User: The target is an N-acetyltransferase from Tissierellia bacterium, with the sequence MKIESGLDMFYIGETEEEPLAKVNYRIEYEKLYIDHVFVMPQLRGQGIAADLVEAVISYAKDKELQVVPICSYAKSYLNDRI
The starting nanobody, numbered sequentially along its chain, is EVQLQASGGGLVQAGGSLRLSCAASGSIAEIEEYAWYRQSPGKERELVAKSTSGGIEYADSVKGRFTISNDAAKNTVDLQMNSLKPEDTAVYYCNAEVLLEGEEVDIGLDVWGQGTQVTVSS

This is the structural model for those sequences.
Amino acid sequence: MKIESGLDMFYIGETEEEPLAKVNYRIEYEKLYIDHVFVMPQLRGQGIAADLVEAVISYAKDKELQVVPICSYAKSYLNDRI
Amino acid sequence: EVQLQASGGGLVQAGGSLRLSCAASGSIAEIEEYAWYRQSPGKERELVAKSTSGGIEYADSVKGRFTISNDAAKNTVDLQMNSLKPEDTAVYYCNAEVLLEGEEVDIGLDVWGQGTQVTVSS
């Protein structure tokens, strides 16, 4: 499945208005905050949430931003990643 | 996994002092921002003290009596509580934004400690 870029998000789906999966972020100063990760129930268990968070990490690397996970999934994922 | 562990609570007479400590477990580079909150029975959790890049903020009810600090050598967030009053009786919770150095990006992780009971008797 292809990850697309939208307004303050990365998503999977035909449009950013009706995504099958998404990660929402916001940028303030030198930090990128990961606010929400959603994956449609039928798509869970395939590593999609992790792929979306990794897309955000790659974007943050390119922009030289510190990543700050806010939602519980992102917190757990990044805490385990280190 | 990074976790915060709060300690130092207990029973103390009015006018006494306690020092709360909140230790970060795991491999962290530093504690960037930190705070103490408290919650009394039947009330909402309230900010007691917070340290950010913009400075230190105290609740009006504790100004001049409480001091928040960070001990970088021990990776602890401390709250020195002097001139304690029965109204300070609450469960105290620490909160911190910790920095983890990653290979590709640095990670700021917001973590909470478990509460520690402070009881101030008259």

Model: Every structure and change in binding here is a computational prediction, not an observation.

User: What would you anticipate from Val105→Ile together with Ile107→Leu, both in the binder's CDR3?

Model: A predicted decline, so the starting design remains the incumbent. Val105 originally rests against the target's Ile57, Ala60, Lys61 and Val67, and Ile107 against its Leu78 and Ile82. The variant cannot be placed reliably, so neither mutation can be singled out.

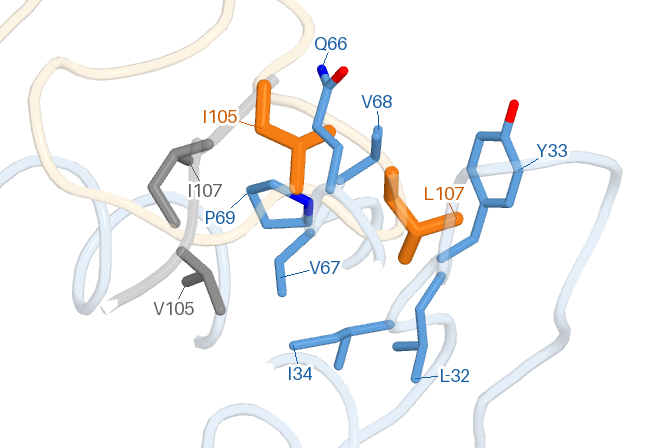
Val105→Ile and Ile107→Leu overlaid on the earlier pose near target Gln66 to Pro69, with old side chains gray, new ones orange and target residues blue. Here and below, any dashes link polar atoms that lie close in one sampled model; the text follows the consensus of the predictions, so the two can differ.

User: Does Glu32→Trp in CDR1, with Leu109→Gln in CDR3, enhance binding?

Model: No, it reduces predicted binding. Glu32 only grazes the target's Gln66, while Leu109 lies against its Pro69, Lys75 and Asn79. Losing that hydrophobic side chain may hurt, but the mutations come together and the new pose is uncertain.

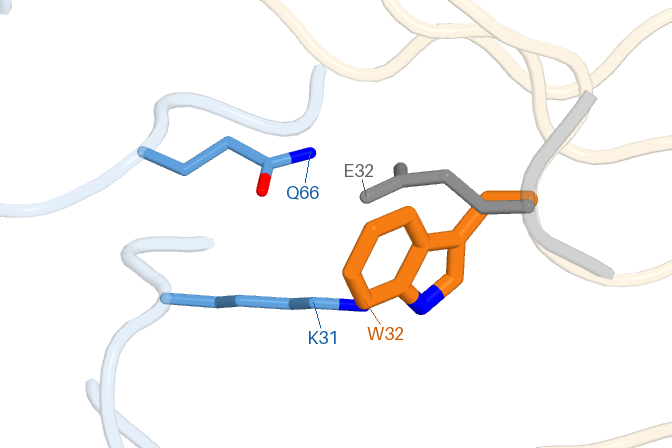
Glu32→Trp overlaid on the earlier pose, with target Lys31 and Gln66.

User: Is binding lower or higher after Val105→Met alone?

Model: Lower, in the prediction. No trustworthy pose emerges, but the site between the target's Ile57 helix and Val67 strand may suit compact valine better than long, flexible methionine.

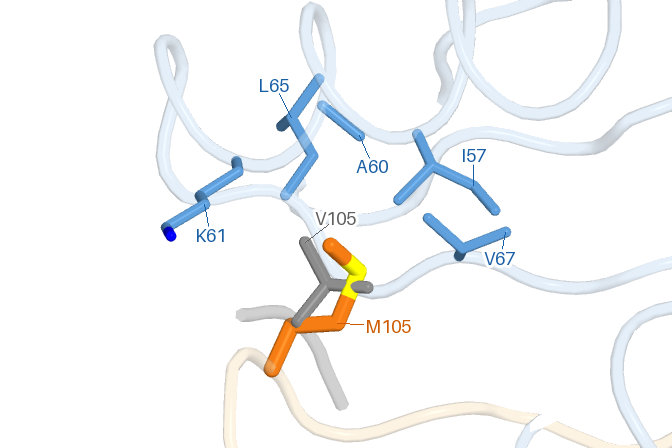
Val105→Met with target Ile57, Ala60, Lys61 and Val67.

User: What would you expect from Gly102→Phe in CDR3?

Model: A large predicted improvement, making this design the incumbent. Glycine merely brushes the target's Ile82, whereas phenylalanine nestles among its Glu54, Ile57, Leu78, Arg81 and Ile82. The ring probably covers hydrophobic surface between helices that glycine leaves bare. Elsewhere, binder Glu1 gains a backbone hydrogen bond with target Ile82, while binder Glu97 loses its salt bridge to target Lys31.

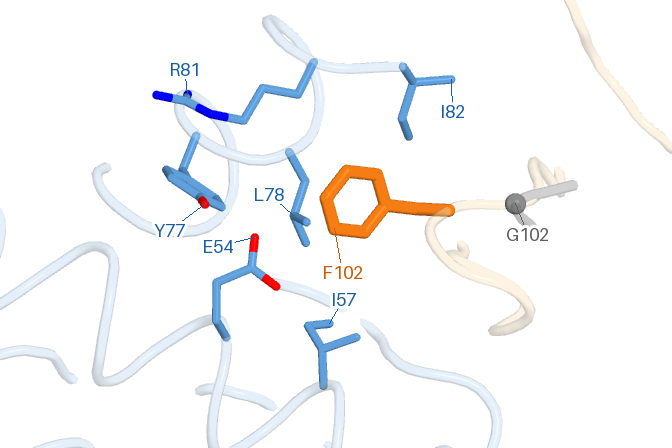
Gly102→Phe with target Glu54, Ile57, Leu78, Arg81 and Ile82.

User: Does Phe102→Glu strengthen binding?

Model: No, predicted binding falls sharply, and the pose becomes unreliable. Glutamate presumably gives up the ring's packing and brings a negative charge near the target's hydrophobic Ile57 and Leu78 and acidic Glu54.

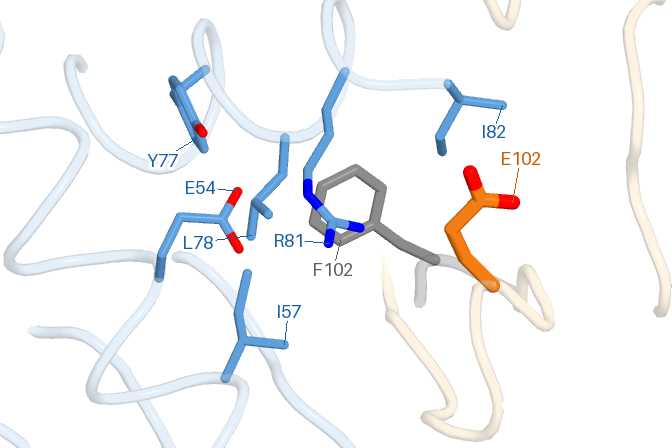
Phe102→Glu with target Glu54, Ile57, Leu78 and Arg81.

User: Is binding lower or higher after Asp106→Leu in CDR3?

Model: Neither; it is predicted to be essentially the same, and the incumbent stays. Leucine loses aspartate's contact with the target's Gln66 but keeps the backbone hydrogen bond to its Val67, suggesting that the main chain matters most here.

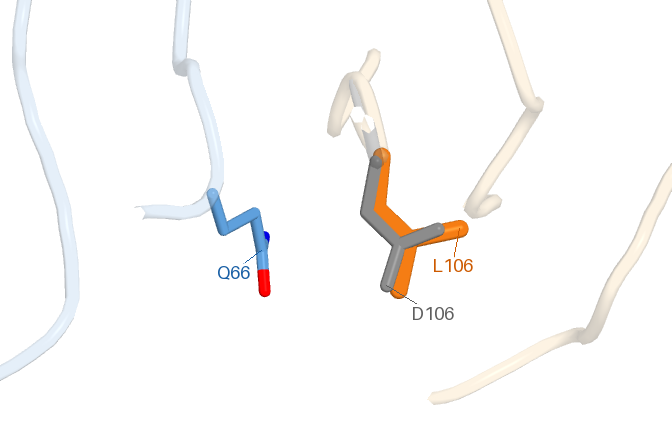
Asp106→Leu with target Gln66.

User: What would you anticipate from Phe102→Asn?

Model: A large predicted decline, with no dependable pose. Asparagine is neutral, so charge alone is unlikely to explain the glutamate result. Both polar replacements lack the broad hydrophobic face that phenylalanine offers the target's Ile57 and Leu78.

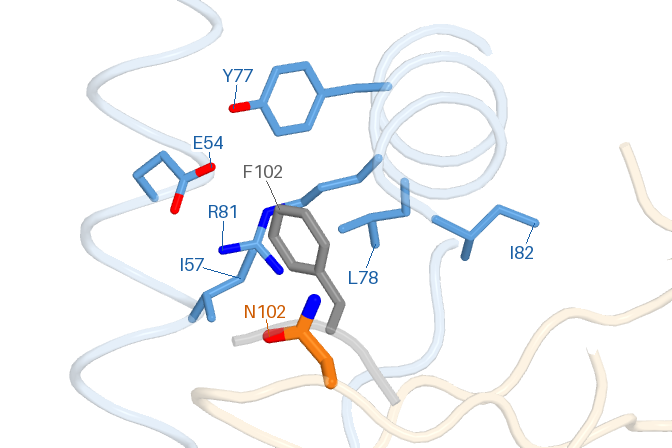
Phe102→Asn with target Ile57, Leu78, Arg81 and Ile82.

User: Does Ser27→Met in CDR1 enhance binding?

Model: No, predicted binding is essentially unaltered. Serine only skims the target's Ile82, and methionine finds no lasting contact.

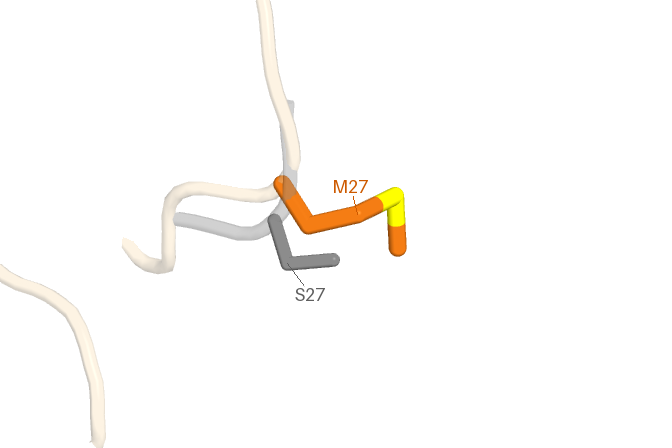
Ser27→Met, with no target residue near enough to draw.

User: With Phe102 in place, is binding lower or higher after Val105→Met?

Model: Much lower, as modelled. Methionine meets the same target residues as valine: Ile57, Lys61 and Val67. However, binder Phe102 loses contact with target Glu54 and Leu78, and binder Val2 loses its hydrogen bond to target Asn79. The longer side chain may nudge the loop out of position, which a new hydrogen bond from binder Glu103 to target Lys61 apparently cannot offset.

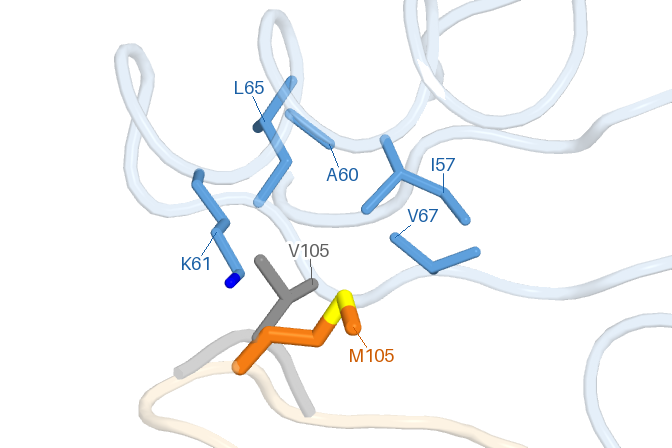
Val105→Met with target Ile57, Lys61, Leu65 and Val67.

User: What would you expect from Ser27→Ile?

Model: Essentially no predicted change. Like serine, isoleucine hardly reaches the target's Ile82, so this position seems too peripheral to use a hydrophobic side chain.

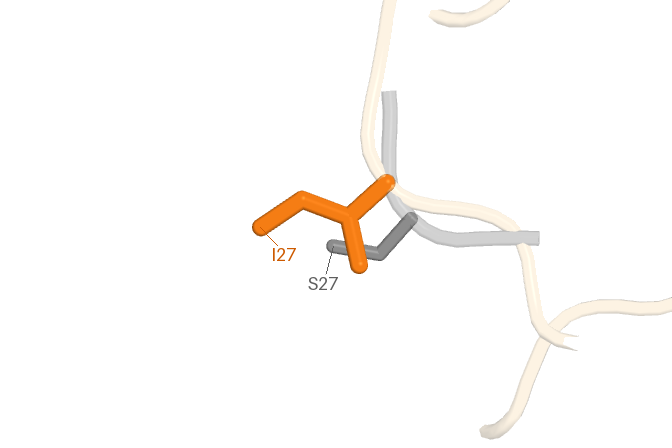
Ser27→Ile, with no target residue within drawing range.

User: Does Asp106→Pro with Gly108→Leu, both in CDR3, enhance binding?

Model: Yes, it enhances predicted binding, and this design becomes the incumbent. Both positions keep their backbone hydrogen bonds to the target's Val67, and proline retains the contact with its Gln66. Leucine adds packing against target Lys31, Gln66 and Val68, where glycine has no side chain to offer. Proline may also stiffen the loop, but this design cannot apportion the credit.

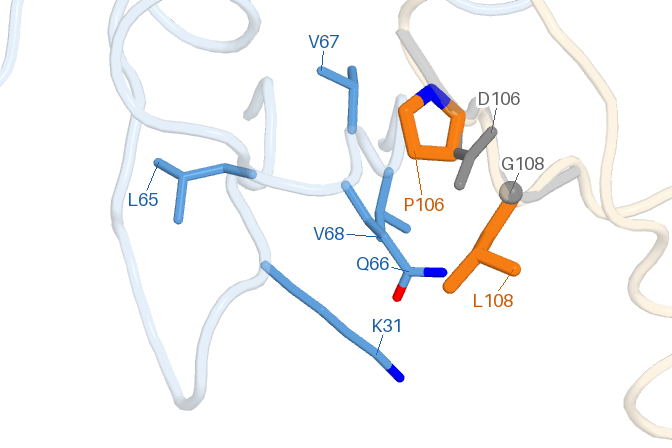
Asp106→Pro and Gly108→Leu with target Lys31, Gln66, Val67 and Val68.

User: Is binding lower or higher after Ile107→Phe?

Model: Neither, by prediction, so isoleucine stays. Phenylalanine keeps the target's Val67 and Leu78, gives up its Pro69, and reaches its Ile57 and Ile82. Meanwhile binder Phe102 loses target Glu54 and Ile57, so the rings may compete for one patch, with gains and losses cancelling.

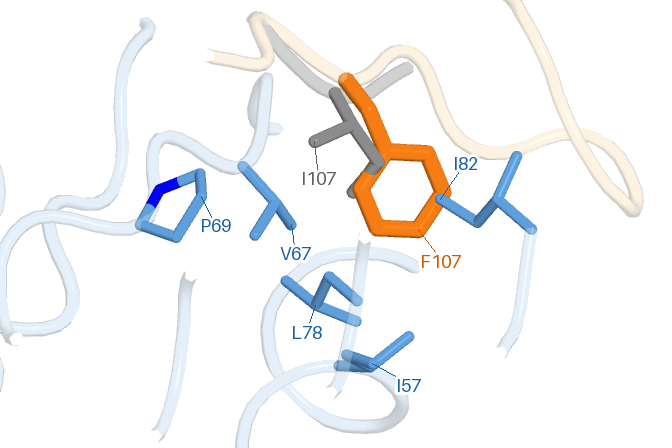
Ile107→Phe with target Ile57, Val67, Pro69, Leu78 and Ile82.

User: What would you anticipate from Leu100→Ala in CDR3?

Model: A predicted improvement, giving a new incumbent. Alanine still touches the target's Ile82, and binder Ile107 now reaches it too. Binder Leu109 trades target Lys75 for Pro69. The smaller side chain may let its neighbours settle, though these modest shifts do not fully explain the gain.

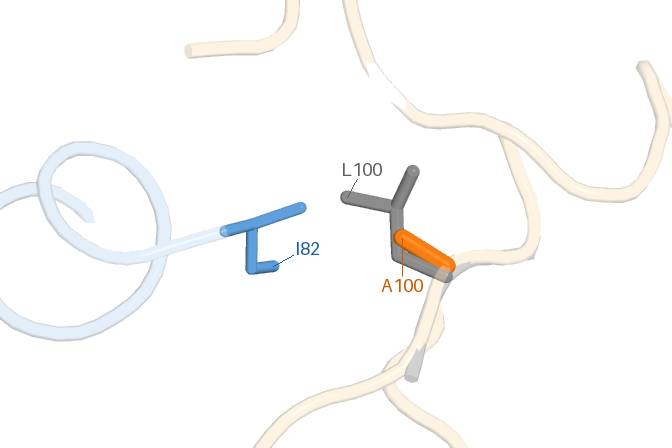
Leu100→Ala with target Ile82.

User: Does Ile107→Thr strengthen binding?

Model: No, it weakens predicted binding. Isoleucine lies against the target's Val67, Pro69, Leu78 and Ile82, and threonine keeps only Ile82. Since phenylalanine is tolerated, this site appears to need hydrophobic bulk that small, polar threonine lacks.

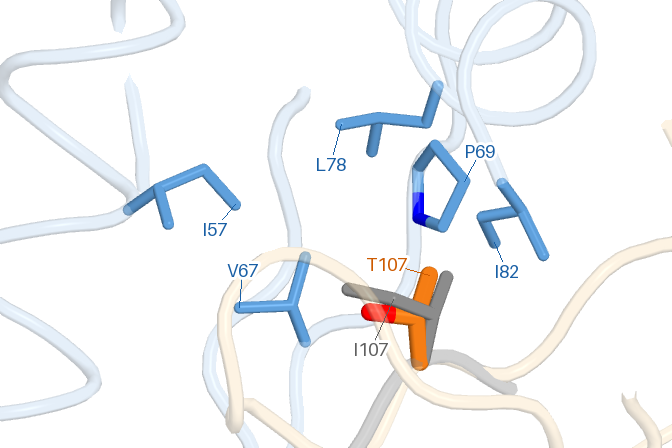
Ile107→Thr with target Val67, Pro69, Leu78 and Ile82.

User: Is binding lower or higher after Glu101→Ile in CDR3?

Model: Essentially the same, in the prediction. Either side chain makes only glancing contact with the target's Ile82, so removing the charge seems to matter little.

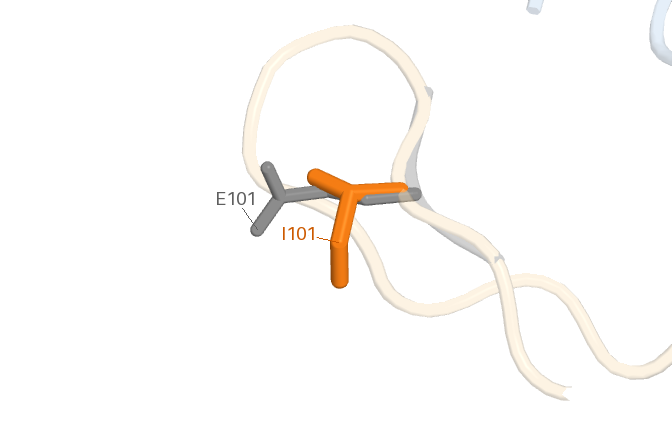
Glu101→Ile, with no target residue close enough to show.

User: What would you expect from Leu109→Ile?

Model: A predicted decline. Leucine touches the target's Pro69 and Asn79, while isoleucine keeps Asn79 but exchanges Pro69 for Ile82. The side chains are equal in size, so branching nearer the backbone probably spoils the fit.

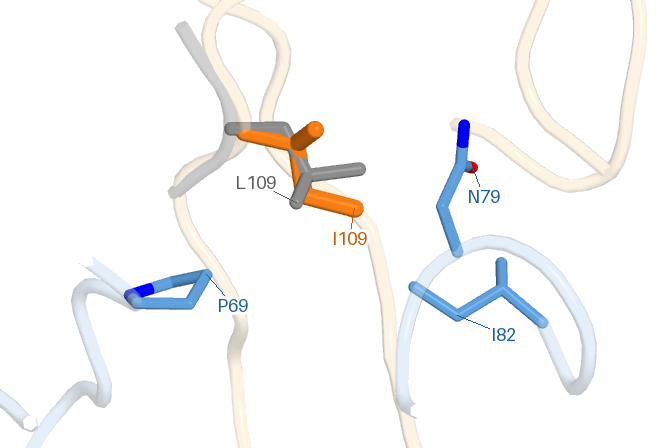
Leu109→Ile with target Pro69, Asn79 and Ile82.

User: Does reverting Leu108→Gly, while keeping Pro106, enhance binding?

Model: No, it greatly reduces predicted binding. The backbone hydrogen bond to the target's Val67 survives, but the packing against its Gln66 and Val68 disappears. Binder Glu1 and Val2 also let go of target Asn79, although binder Glu97 regains its salt bridge to target Lys31. This isolates Leu108 as important and suggests that it contributes much of the paired mutations' gain.

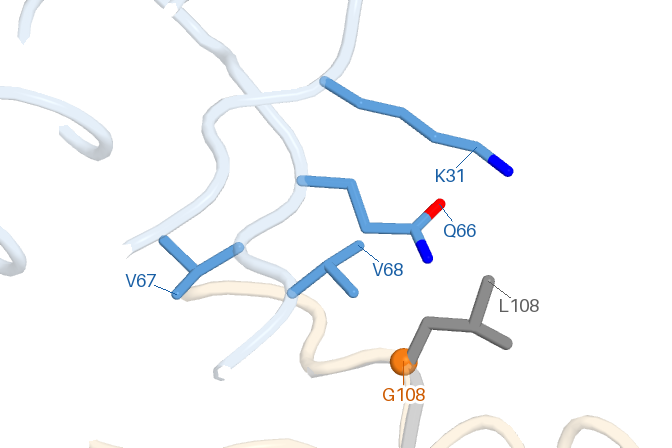
Leu108→Gly with target Lys31, Gln66, Val67 and Val68.

User: Is binding lower or higher after Leu109→Asn?

Model: Much lower, as computed. Asparagine forms a hydrogen bond with the target's Asn79 but loses leucine's packing there and against Pro69. Binder Glu1 and Val2 again lose their hold on target Asn79. The new polar bond seems a poor substitute for leucine's hydrophobic fit.

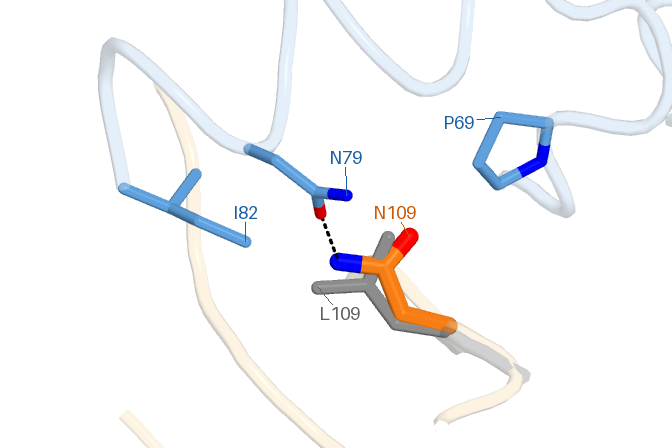
Leu109→Asn with target Pro69, Asn79 and Ile82.

User: Which design is best overall?

Model: The incumbent carrying Leu100→Ala, Gly102→Phe, Asp106→Pro and Gly108→Leu. It is predicted to bind far better than the start, with a confidently modelled interface. Its sequence is EVQLQASGGGLVQAGGSLRLSCAASGSIAEIEEYAWYRQSPGKERELVAKSTSGGIEYADSVKGRFTISNDAAKNTVDLQMNSLKPEDTAVYYCNAEVLAEFEEVPILLDVWGQGTQVTVSS

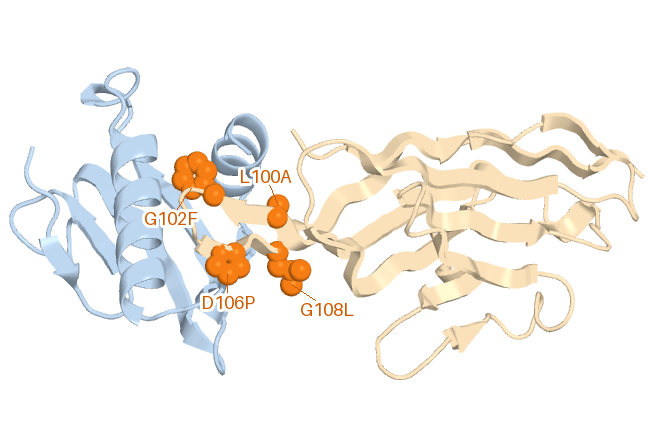
The final complex, with the target pale blue, the binder pale orange and the side chains that differ from the start as orange spheres.

User: What does this target want from a binder?

Model: The predictions favor a CDR3 that hydrogen-bonds to the backbone of the target's Val67 through binder positions 106 and 108, while hydrophobic side chains cover that strand and the neighbouring helices.

On the binder, they favor phenylalanine at 102, against target Ile57 and Leu78, and compact valine at 105, against target Ile57, Lys61 and Val67. Position 107 takes isoleucine or phenylalanine beside target Val67 and Leu78. Leucine suits 108, over target Gln66 and Val68, and also 109, against target Pro69 and Asn79. Alanine does better than leucine at 100, position 106 is fairly tolerant, and the mutations at 27 and 101 make little difference.

They argue against polar side chains at 102, 107 or 109, methionine at 105, glycine at 102 or 108, and even isoleucine at 109. Added hydrophobic bulk is expected to help only where it reaches the target without displacing its neighbours.